Student: The target is tubulin-specific chaperone A from Nematocida: MDLLQPNVFRLSLCKLFNELDTLSKNTSVITQSISINKRKNALLLKDIKELKKRKEEQTNLLNKEENILYKYAKVLSTTEDIINQTEIELSDISTEKNKLISILNNKHIQENELILGIYEGCISILNKK

The starting design is an 84-residue minibinder: SRELRRARELLRYALSIIDRQLEGSHQALENLIAAKERAGGDREAKAEIARALVLTSESMREDLRTKAKVRALLRRVMERERAE

Co-folded model of the target and the binder:
């Protein structure tokens, strides 16, 4: 068995070098892919954290709004009870209600016209495709 | 889109105006309720307070309805903006 002949030995070394070169190139490709994926994962985790923060903030705002609406509903209920008691005693108040509402609407007329204009303008934008 | 972003900003501005009006009306109703309790048997004061209660409560109910409409429109604008 003459495995130690110089030409056989050189051919075996060339084959080994080629296999090592292939392994080195493949390892470099895999290492680069791992590095890219690690960076992508870090960016995704950052985005998830920011989205969770925004969700928590929106939940807190909704809770505040619900509490405010409850407050307003309570005072309106109390007010209606008082008005009903007073209408039994002072019947002329109910006949003047529409006139009184007209007077109040004049107090905020510029702001109410602005709000209506914004609302109608934004409806128009949404109805465009 | 720039147009949808502007619409979102304008609707938030409209909501801020409505919220200021609502809180002013809330404070006015609280003050009127307290004044009614202090009026005693003064019939003319009770009538004036009752008229102010009607005015302020009807304005507040209208503002709440308007707020609901503006909030619904704001939601639609934000959903369209996200889709683009």
């Amino acid at each position: 068995m003459d495995l130690l002949q110089p030409n056989v030995f050189r051919l075996s070394l060339c084959k080994l070098f080629n296999e090592l070169d292939t392994l080195s190139k493949n390892t470099s490709v895999i290492t680069q892919s791992i590095s890219i994926n690690k960076r992508k994962n870090a960016l995704l985790l950052k985005d998830i954290k920011e989205l969770k923060k925004r969700k928590e903030e929106q939940t807190n705002l909704l809770n505040k709004e619900e509490n405010i609406l409850y407050k307003y509903a309570k005072v309106l209920s109390t007010t209606e009870d008082i008005i009903n008691q007073t209408e039994i005693e002072l019947s002329d108040i109910s006949t003047e209600k529409n006139k009184l509402i007209s007077i109040l609407n004049n107090k905020h007329i510029q702001e109410n016209e602005l709000i209506l204009g914004i609302y109608e303008g934004c409806i128009s934008i949404l109805n465009k495709k | 889109s720039r147009e949808l972003r502007r619409a979102r900003e304008l609707l938030r501005y409209a909501l801020s105006i409505i919220d200021r009006q609502l809180e002013g009306s809330h404070q006015a109703l609280e003050n009127l309720i307290a004044a009614k309790e202090r009026a005693g048997g003064d019939r003319e004061a009770k009538a004036e307070i009752a008229r102010a209660l009607v005015l302020t409560s009807e304005s507040m109910r209208e503002d709440l309805r308007t707020k609901a409409k503006v909030r619904a429109l704001l939601r639609r604008v934000m959903e369209r903006e996200r889709a683009e």

Where do they meet?

Tutor: The binder's two helices lie against a mostly helical surface. It includes a hydrophobic stretch from the target's Tyr72 to Ile83, a mixed polar and nonpolar region from Glu87 to Asn112, and another hydrophobic stretch from Ile115 to Leu126. All the structures and outcomes here are model predictions, untested by experiment.

Student: The binder's Ala7, in helix 1, rests against the target's Cys122. Is A7G an upgrade?

Tutor: More of a sidegrade, by prediction. Gly7 hardly reaches Cys122, while the binder's Leu4 and Leu11 pick up the target's Ile125 and Ile118, perhaps compensating. The starting sequence remains the working design.

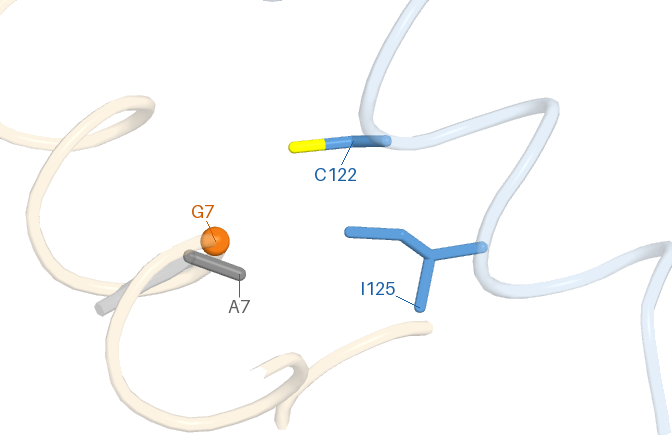
A7G near the target's Cys122 and Ile125, with the old side chain gray, the new one orange and target residues blue. Each close-up shows one of several predicted models, with close polar atoms joined by dashes; the description keeps to bonds found in a majority of the models.

Student: In helix 2, Ala47 grazes the target's Leu90, and Ser59 sits against its Leu104. How do you rate A47R/S59E for binding?

Tutor: Beneficial, most likely, and it becomes the working design. Arg47 forms a salt bridge with the target's Asp92. Glu59 keeps the Leu104 contact, pairs with the target's Lys107 and hydrogen-bonds to its His108. Both longer side chains reach opposite charges, a plausible source of the gain, though this variant cannot divide the credit.

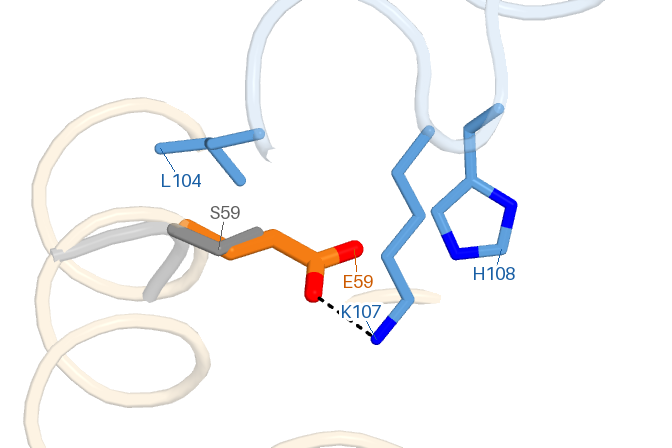
S59E with the target's Leu104, Lys107 and His108.

Student: Gln21, in helix 1, touches the target's His108 and hydrogen-bonds to its Glu111 and Asn112. Does Q21R weaken or strengthen the association?

Tutor: It is predicted to strengthen it, and is carried forward. Arg21 preserves the His108 and Asn112 contacts and turns the Glu111 interaction into a salt bridge. Arginine can donate hydrogen bonds as glutamine does, and its added charge probably suits that acidic partner.

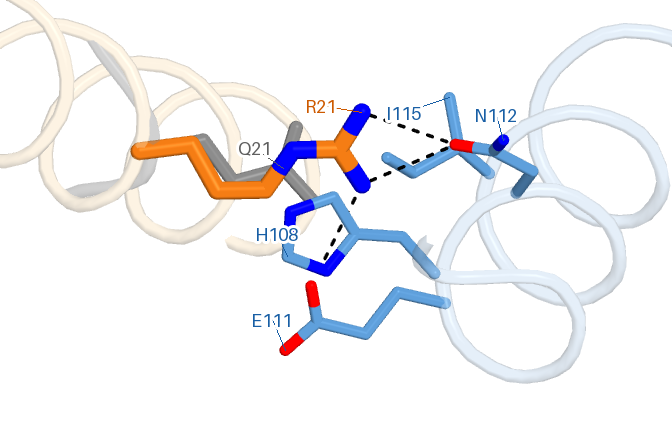
Q21R with the target's His108, Glu111, Asn112 and Ile115.

Student: Early in helix 1, Glu3 pairs with the target's Lys128, and Leu11 lies against its Ile118 and Cys122. Is E3S/L11Q worse at binding than the working design?

Tutor: No, it is predicted to be equivalent, and is not kept. Ser3 loses the salt bridge and only brushes the target's Ile125. Gln11 still touches Cys122 and hydrogen-bonds to the backbone of Ile118, which may offset the loss of leucine's hydrophobic packing.

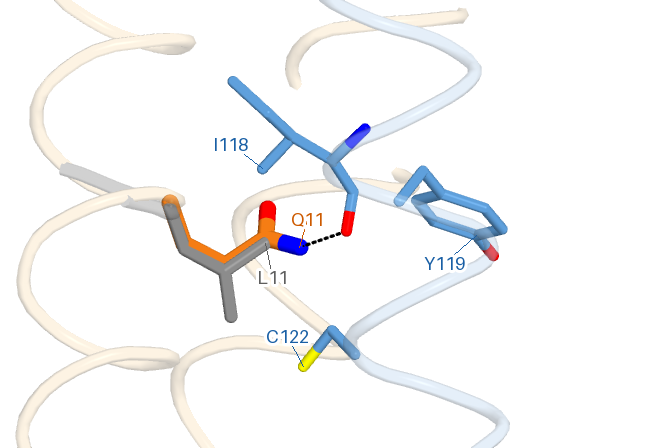
L11Q with the target's Ile118, Tyr119 and Cys122.

Student: Leu53, in helix 2, nestles among the target's Thr79, Ile82 and Ile83. Is L53Y worth pursuing?

Tutor: No, it is expected to bind worse, so Leu53 stays. Tyr53 finds no stable contact and the binder shifts, with its Leu22 and Glu23 letting go of the target's Tyr72, and Glu23 of Lys71 too. The likely reason is that a large, rigid ring cannot fit where leucine does.

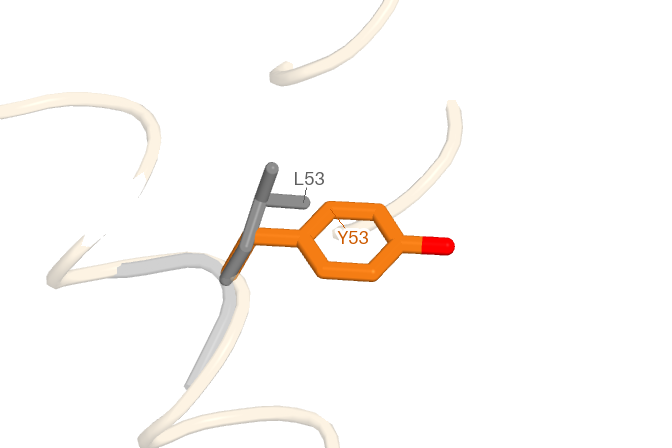
L53Y, with the old binder laid onto the new pose and no target residue close enough to draw.

Student: Leu22, in helix 1, touches the target's Tyr72, and Lys69, in helix 2, its Tyr119. Is L22Y/K69Y an upgrade?

Tutor: No, it is a large predicted downgrade and is dropped. Each new tyrosine keeps its predecessor's partner, but the binder's His26, Glu30 and Ile33 lose contact with the target's Lys71, Val75 and Thr78, respectively. Added bulk may lift that part of helix 1 away, although neither substitution can be singled out.

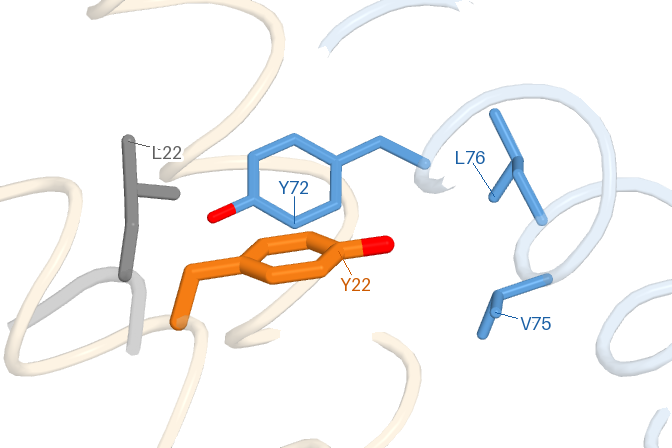
L22Y with the target's Tyr72, Val75 and Leu76.

Student: Glu23, in helix 1, makes a salt bridge with the target's Lys71 and a hydrogen bond with its Tyr72. How do you rate E23Q?

Tutor: Neutral, most likely, so the working design stands. Gln23 loses both bonds and merely skims Tyr72. The contacts do not explain why this costs so little, though exposed polar pairs often contribute modestly because water competes for them.

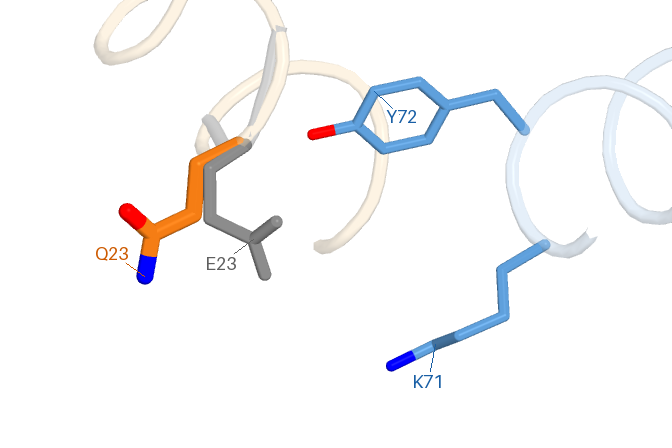
E23Q with the target's Lys71 and Tyr72.

Student: Ile18, in helix 1, meets the target's Ile115. Arg61, in helix 2, lies along its Leu76 and pairs with its Glu80. Does I18A/R61Y weaken or strengthen the association?

Tutor: It weakens it greatly in the model, and is discarded. Neither new residue holds a lasting contact. The binder moves, losing Leu22's and Glu23's contacts with the target's Tyr72, and its Arg20 ends up near the like-charged Lys107 of the target. Lost packing at 18, the lost salt bridge at 61, or both could be responsible.

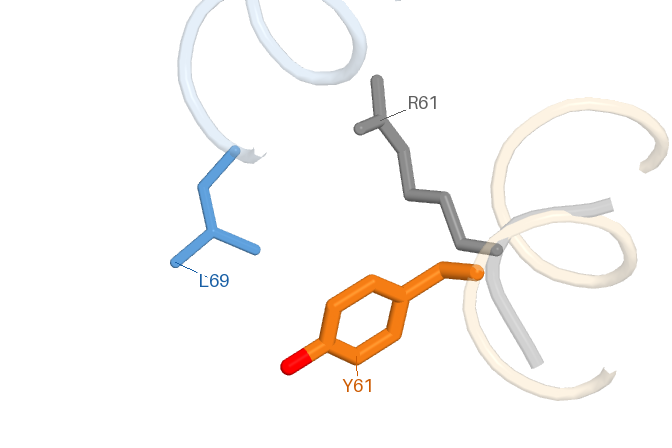
R61Y near the target's Leu69, with the old binder laid onto the new pose.

Student: In helix 1, Leu22 rests on the target's Tyr72 and Glu30 on its Val75. Is L22V/E30I worse at binding than the working design?

Tutor: No, the two are computed to be about equal, and it is not adopted. Val22 still reaches Tyr72, suggesting a smaller aliphatic side chain suffices. Ile30 scarcely touches Val75, so its hydrophobicity appears to go unused.

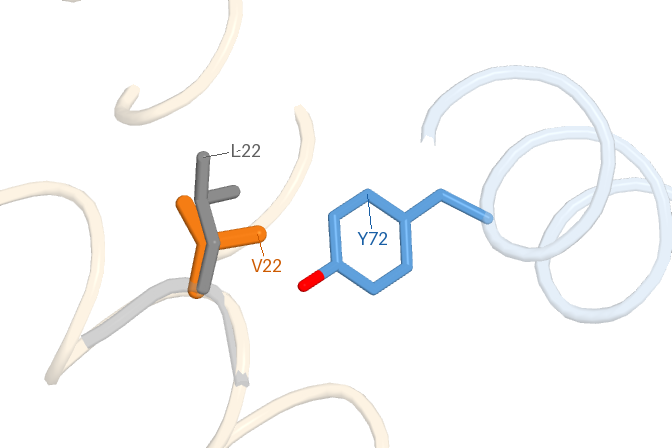
L22V with the target's Tyr72.

Student: Leu4, in helix 1, just brushes the target's Ile125 and Leu126. Glu59, in helix 2, engages its Leu104, Lys107 and His108. Is L4V/E59Q worth pursuing?

Tutor: No, predicted binding is worse, and both old residues stay. Val4 remains marginal, while Gln59 retains only Leu104, losing the salt bridge and hydrogen bond. That points to the charge at 59, in keeping with the gain from A47R/S59E, but neither variant isolates it.

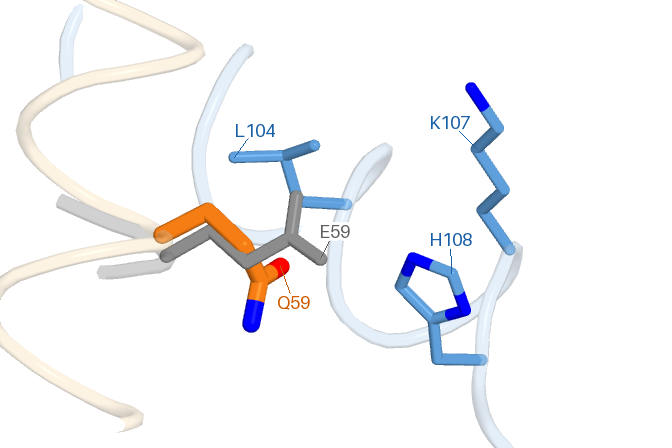
E59Q with the target's Leu104, Lys107 and His108.

Student: Ala50, in helix 2, contacts the target's Thr86 and Ile93. Is A50Y an upgrade?

Tutor: Yes, a predicted upgrade, and it joins the working design. Tyr50 keeps both contacts, extends to the target's Ile83 and Glu87, and hydrogen-bonds to Glu87. The binder's Arg47 also settles against Ile93. Alanine apparently leaves room that the ring can fill, with an acceptor in reach of the hydroxyl.

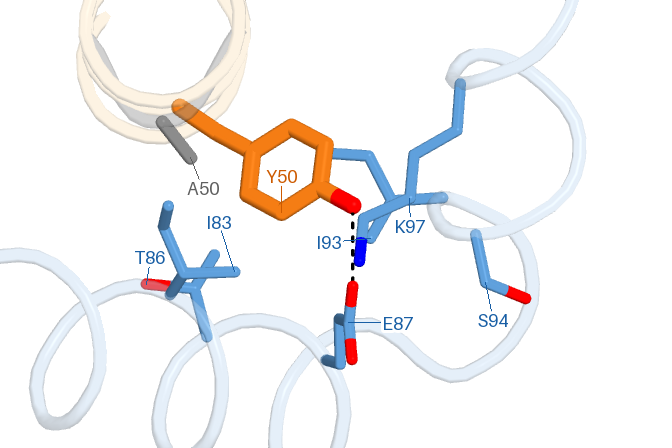
A50Y with the target's Ile83, Thr86, Glu87, Ile93, Ser94 and Lys97.

Student: Leu73, later in helix 2, sits against the target's Tyr119, Cys122 and Ile123. How do you rate L73Y?

Tutor: Harmful, most likely, so Leu73 is retained. Tyr73 trades Cys122 for the target's Leu126, and in helix 1, Ala7, Ala14 and Ile17 lose the target's Cys122, Ile115 and Glu111, respectively. This spot seems already well filled, so the ring may wedge the neighboring helix away.

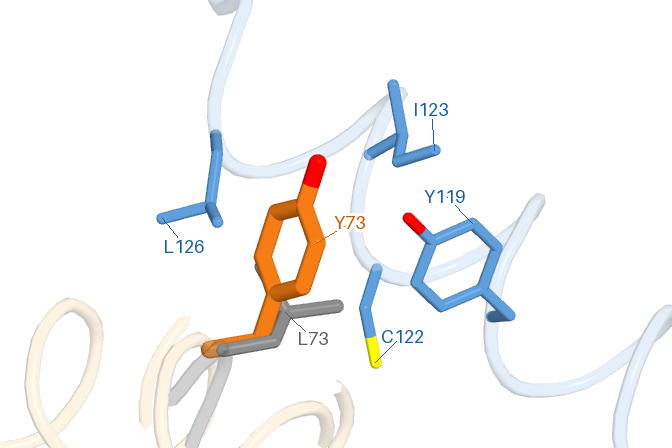
L73Y with the target's Tyr119, Cys122, Ile123 and Leu126.

Student: Leu11 covers the target's Ile118 and Cys122, and Arg61 contacts its Leu76 and Glu80. Does L11A/R61P weaken or strengthen the association?

Tutor: It is predicted to weaken it severely, and is set aside. The model cannot place this variant reliably, so there are no new contacts to interpret. Proline tends to disrupt a helix and cannot form the salt bridge, while alanine removes hydrophobic surface. Both variants that replace Arg61 fare far worse, but each has a second substitution.

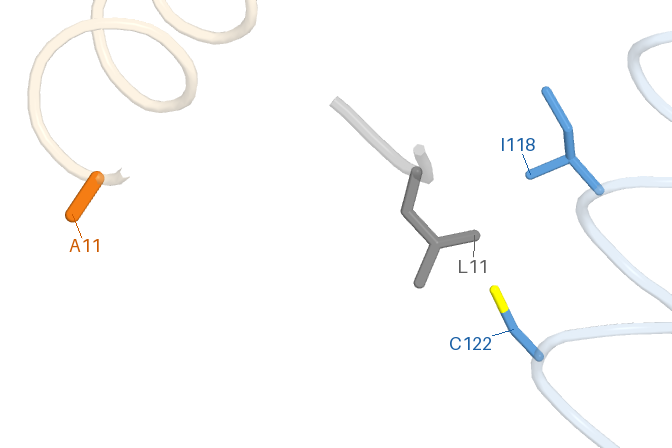
L11A with the target's Ile118 and Cys122, the variant laid onto the earlier design's pose.

Student: Leu22 touches the target's Tyr72, and Glu84, at the binder's tail, pairs with its Lys129. Is L22M/E84W worse at binding than the working design?

Tutor: No, it is expected to be equivalent, and the working design holds. Flexible Met22 maintains the Tyr72 contact, while Trp84 finds no steady partner. The lost salt bridge joins two chain ends, which are often mobile, so it probably contributes little.

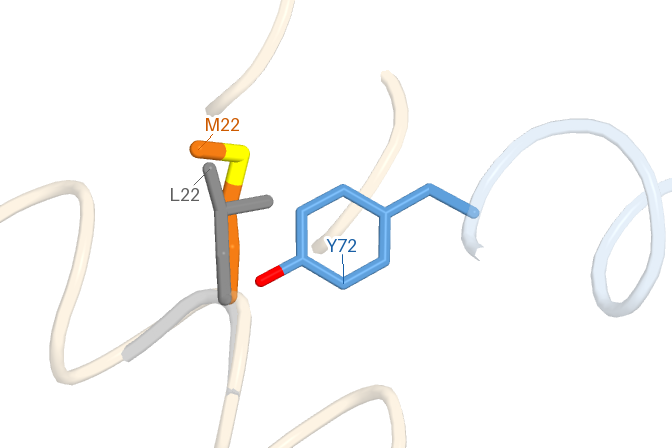
L22M with the target's Tyr72.

Student: Again Leu11 lies on the target's Ile118 and Cys122. Is L11F worth pursuing?

Tutor: No, it binds worse in the prediction, and Leu11 stays. Phe11 touches the same residues, but the binder's Ala14 loses Ile118, and its Ile17 and Arg20 lose the target's Glu111. Its Glu59 also comes close to that like charge. Since glutamine is tolerated here alongside E3S, the ring's bulk is the likely problem.

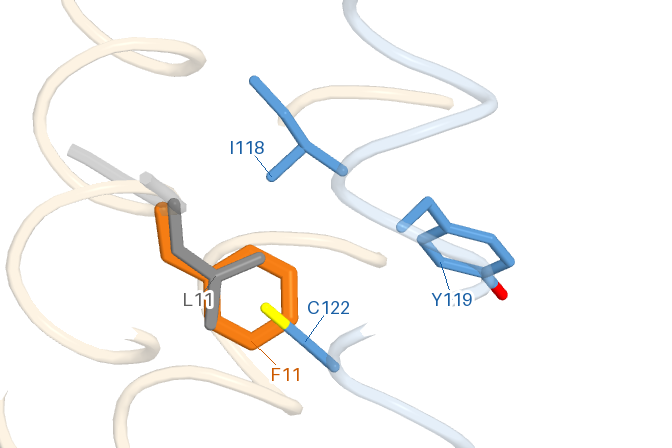
L11F with the target's Ile118, Tyr119 and Cys122.

Student: Lys69, in helix 2, leans on the target's Tyr119. Is K69R an upgrade?

Tutor: No, a predicted sidegrade, and it is not carried forward. Arg69 makes the same contact, presumably because either long, positive side chain can lie along the ring.

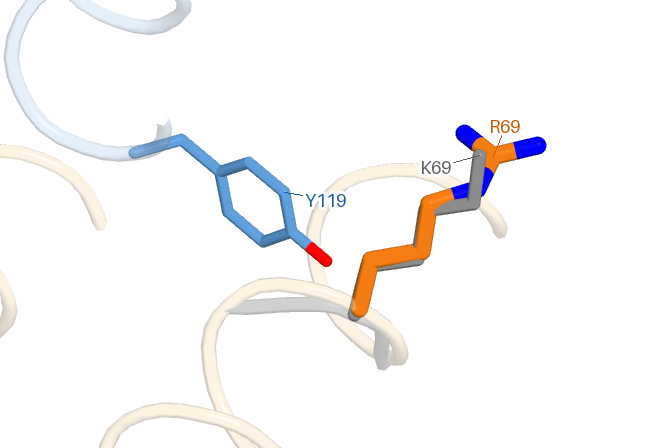
K69R with the target's Tyr119.

Student: Which design is best overall?

Tutor: The one carrying Q21R/A47R/A50Y/S59E, predicted to bind far better than the start and with a confidently modelled interface: SRELRRARELLRYALSIIDRRLEGSHQALENLIAAKERAGGDREAKREIYRALVLTSEEMREDLRTKAKVRALLRRVMERERAE

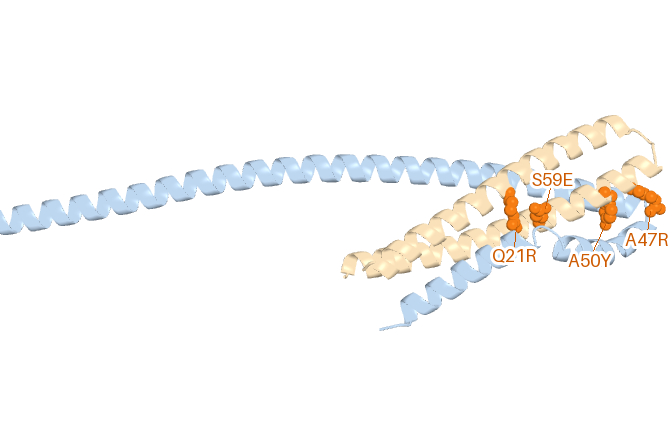
The whole final complex, with the target pale blue, the binder pale orange and side chains that differ from the start as orange spheres.

Student: So what does this target want from a binder?

Tutor: The predictions favor leucine at binder position 53, against the target's Thr79, Ile82 and Ile83, and at 11 and 73, against its Ile118 to Ile123 stretch. Aromatic rings are disfavored at all three. Tyrosine is favored at 50, where it appears to have room and a hydrogen-bond partner in the target's Glu87.

They also favor complementary charge: Arg21 facing the target's Glu111 and, on evidence from paired substitutions, Arg47 facing its Asp92 and Glu59 its Lys107. Ile18 and Arg61 look worth preserving, though their separate contributions are unresolved. Position 22 appears to accept leucine, valine or methionine, 69 takes lysine or arginine, and the salt bridges from 3, 23 and 84 seem dispensable. The predictions argue against tyrosines at 22 and 69 together, probably against proline at 61, and against extra bulk wherever the fit already looks snug.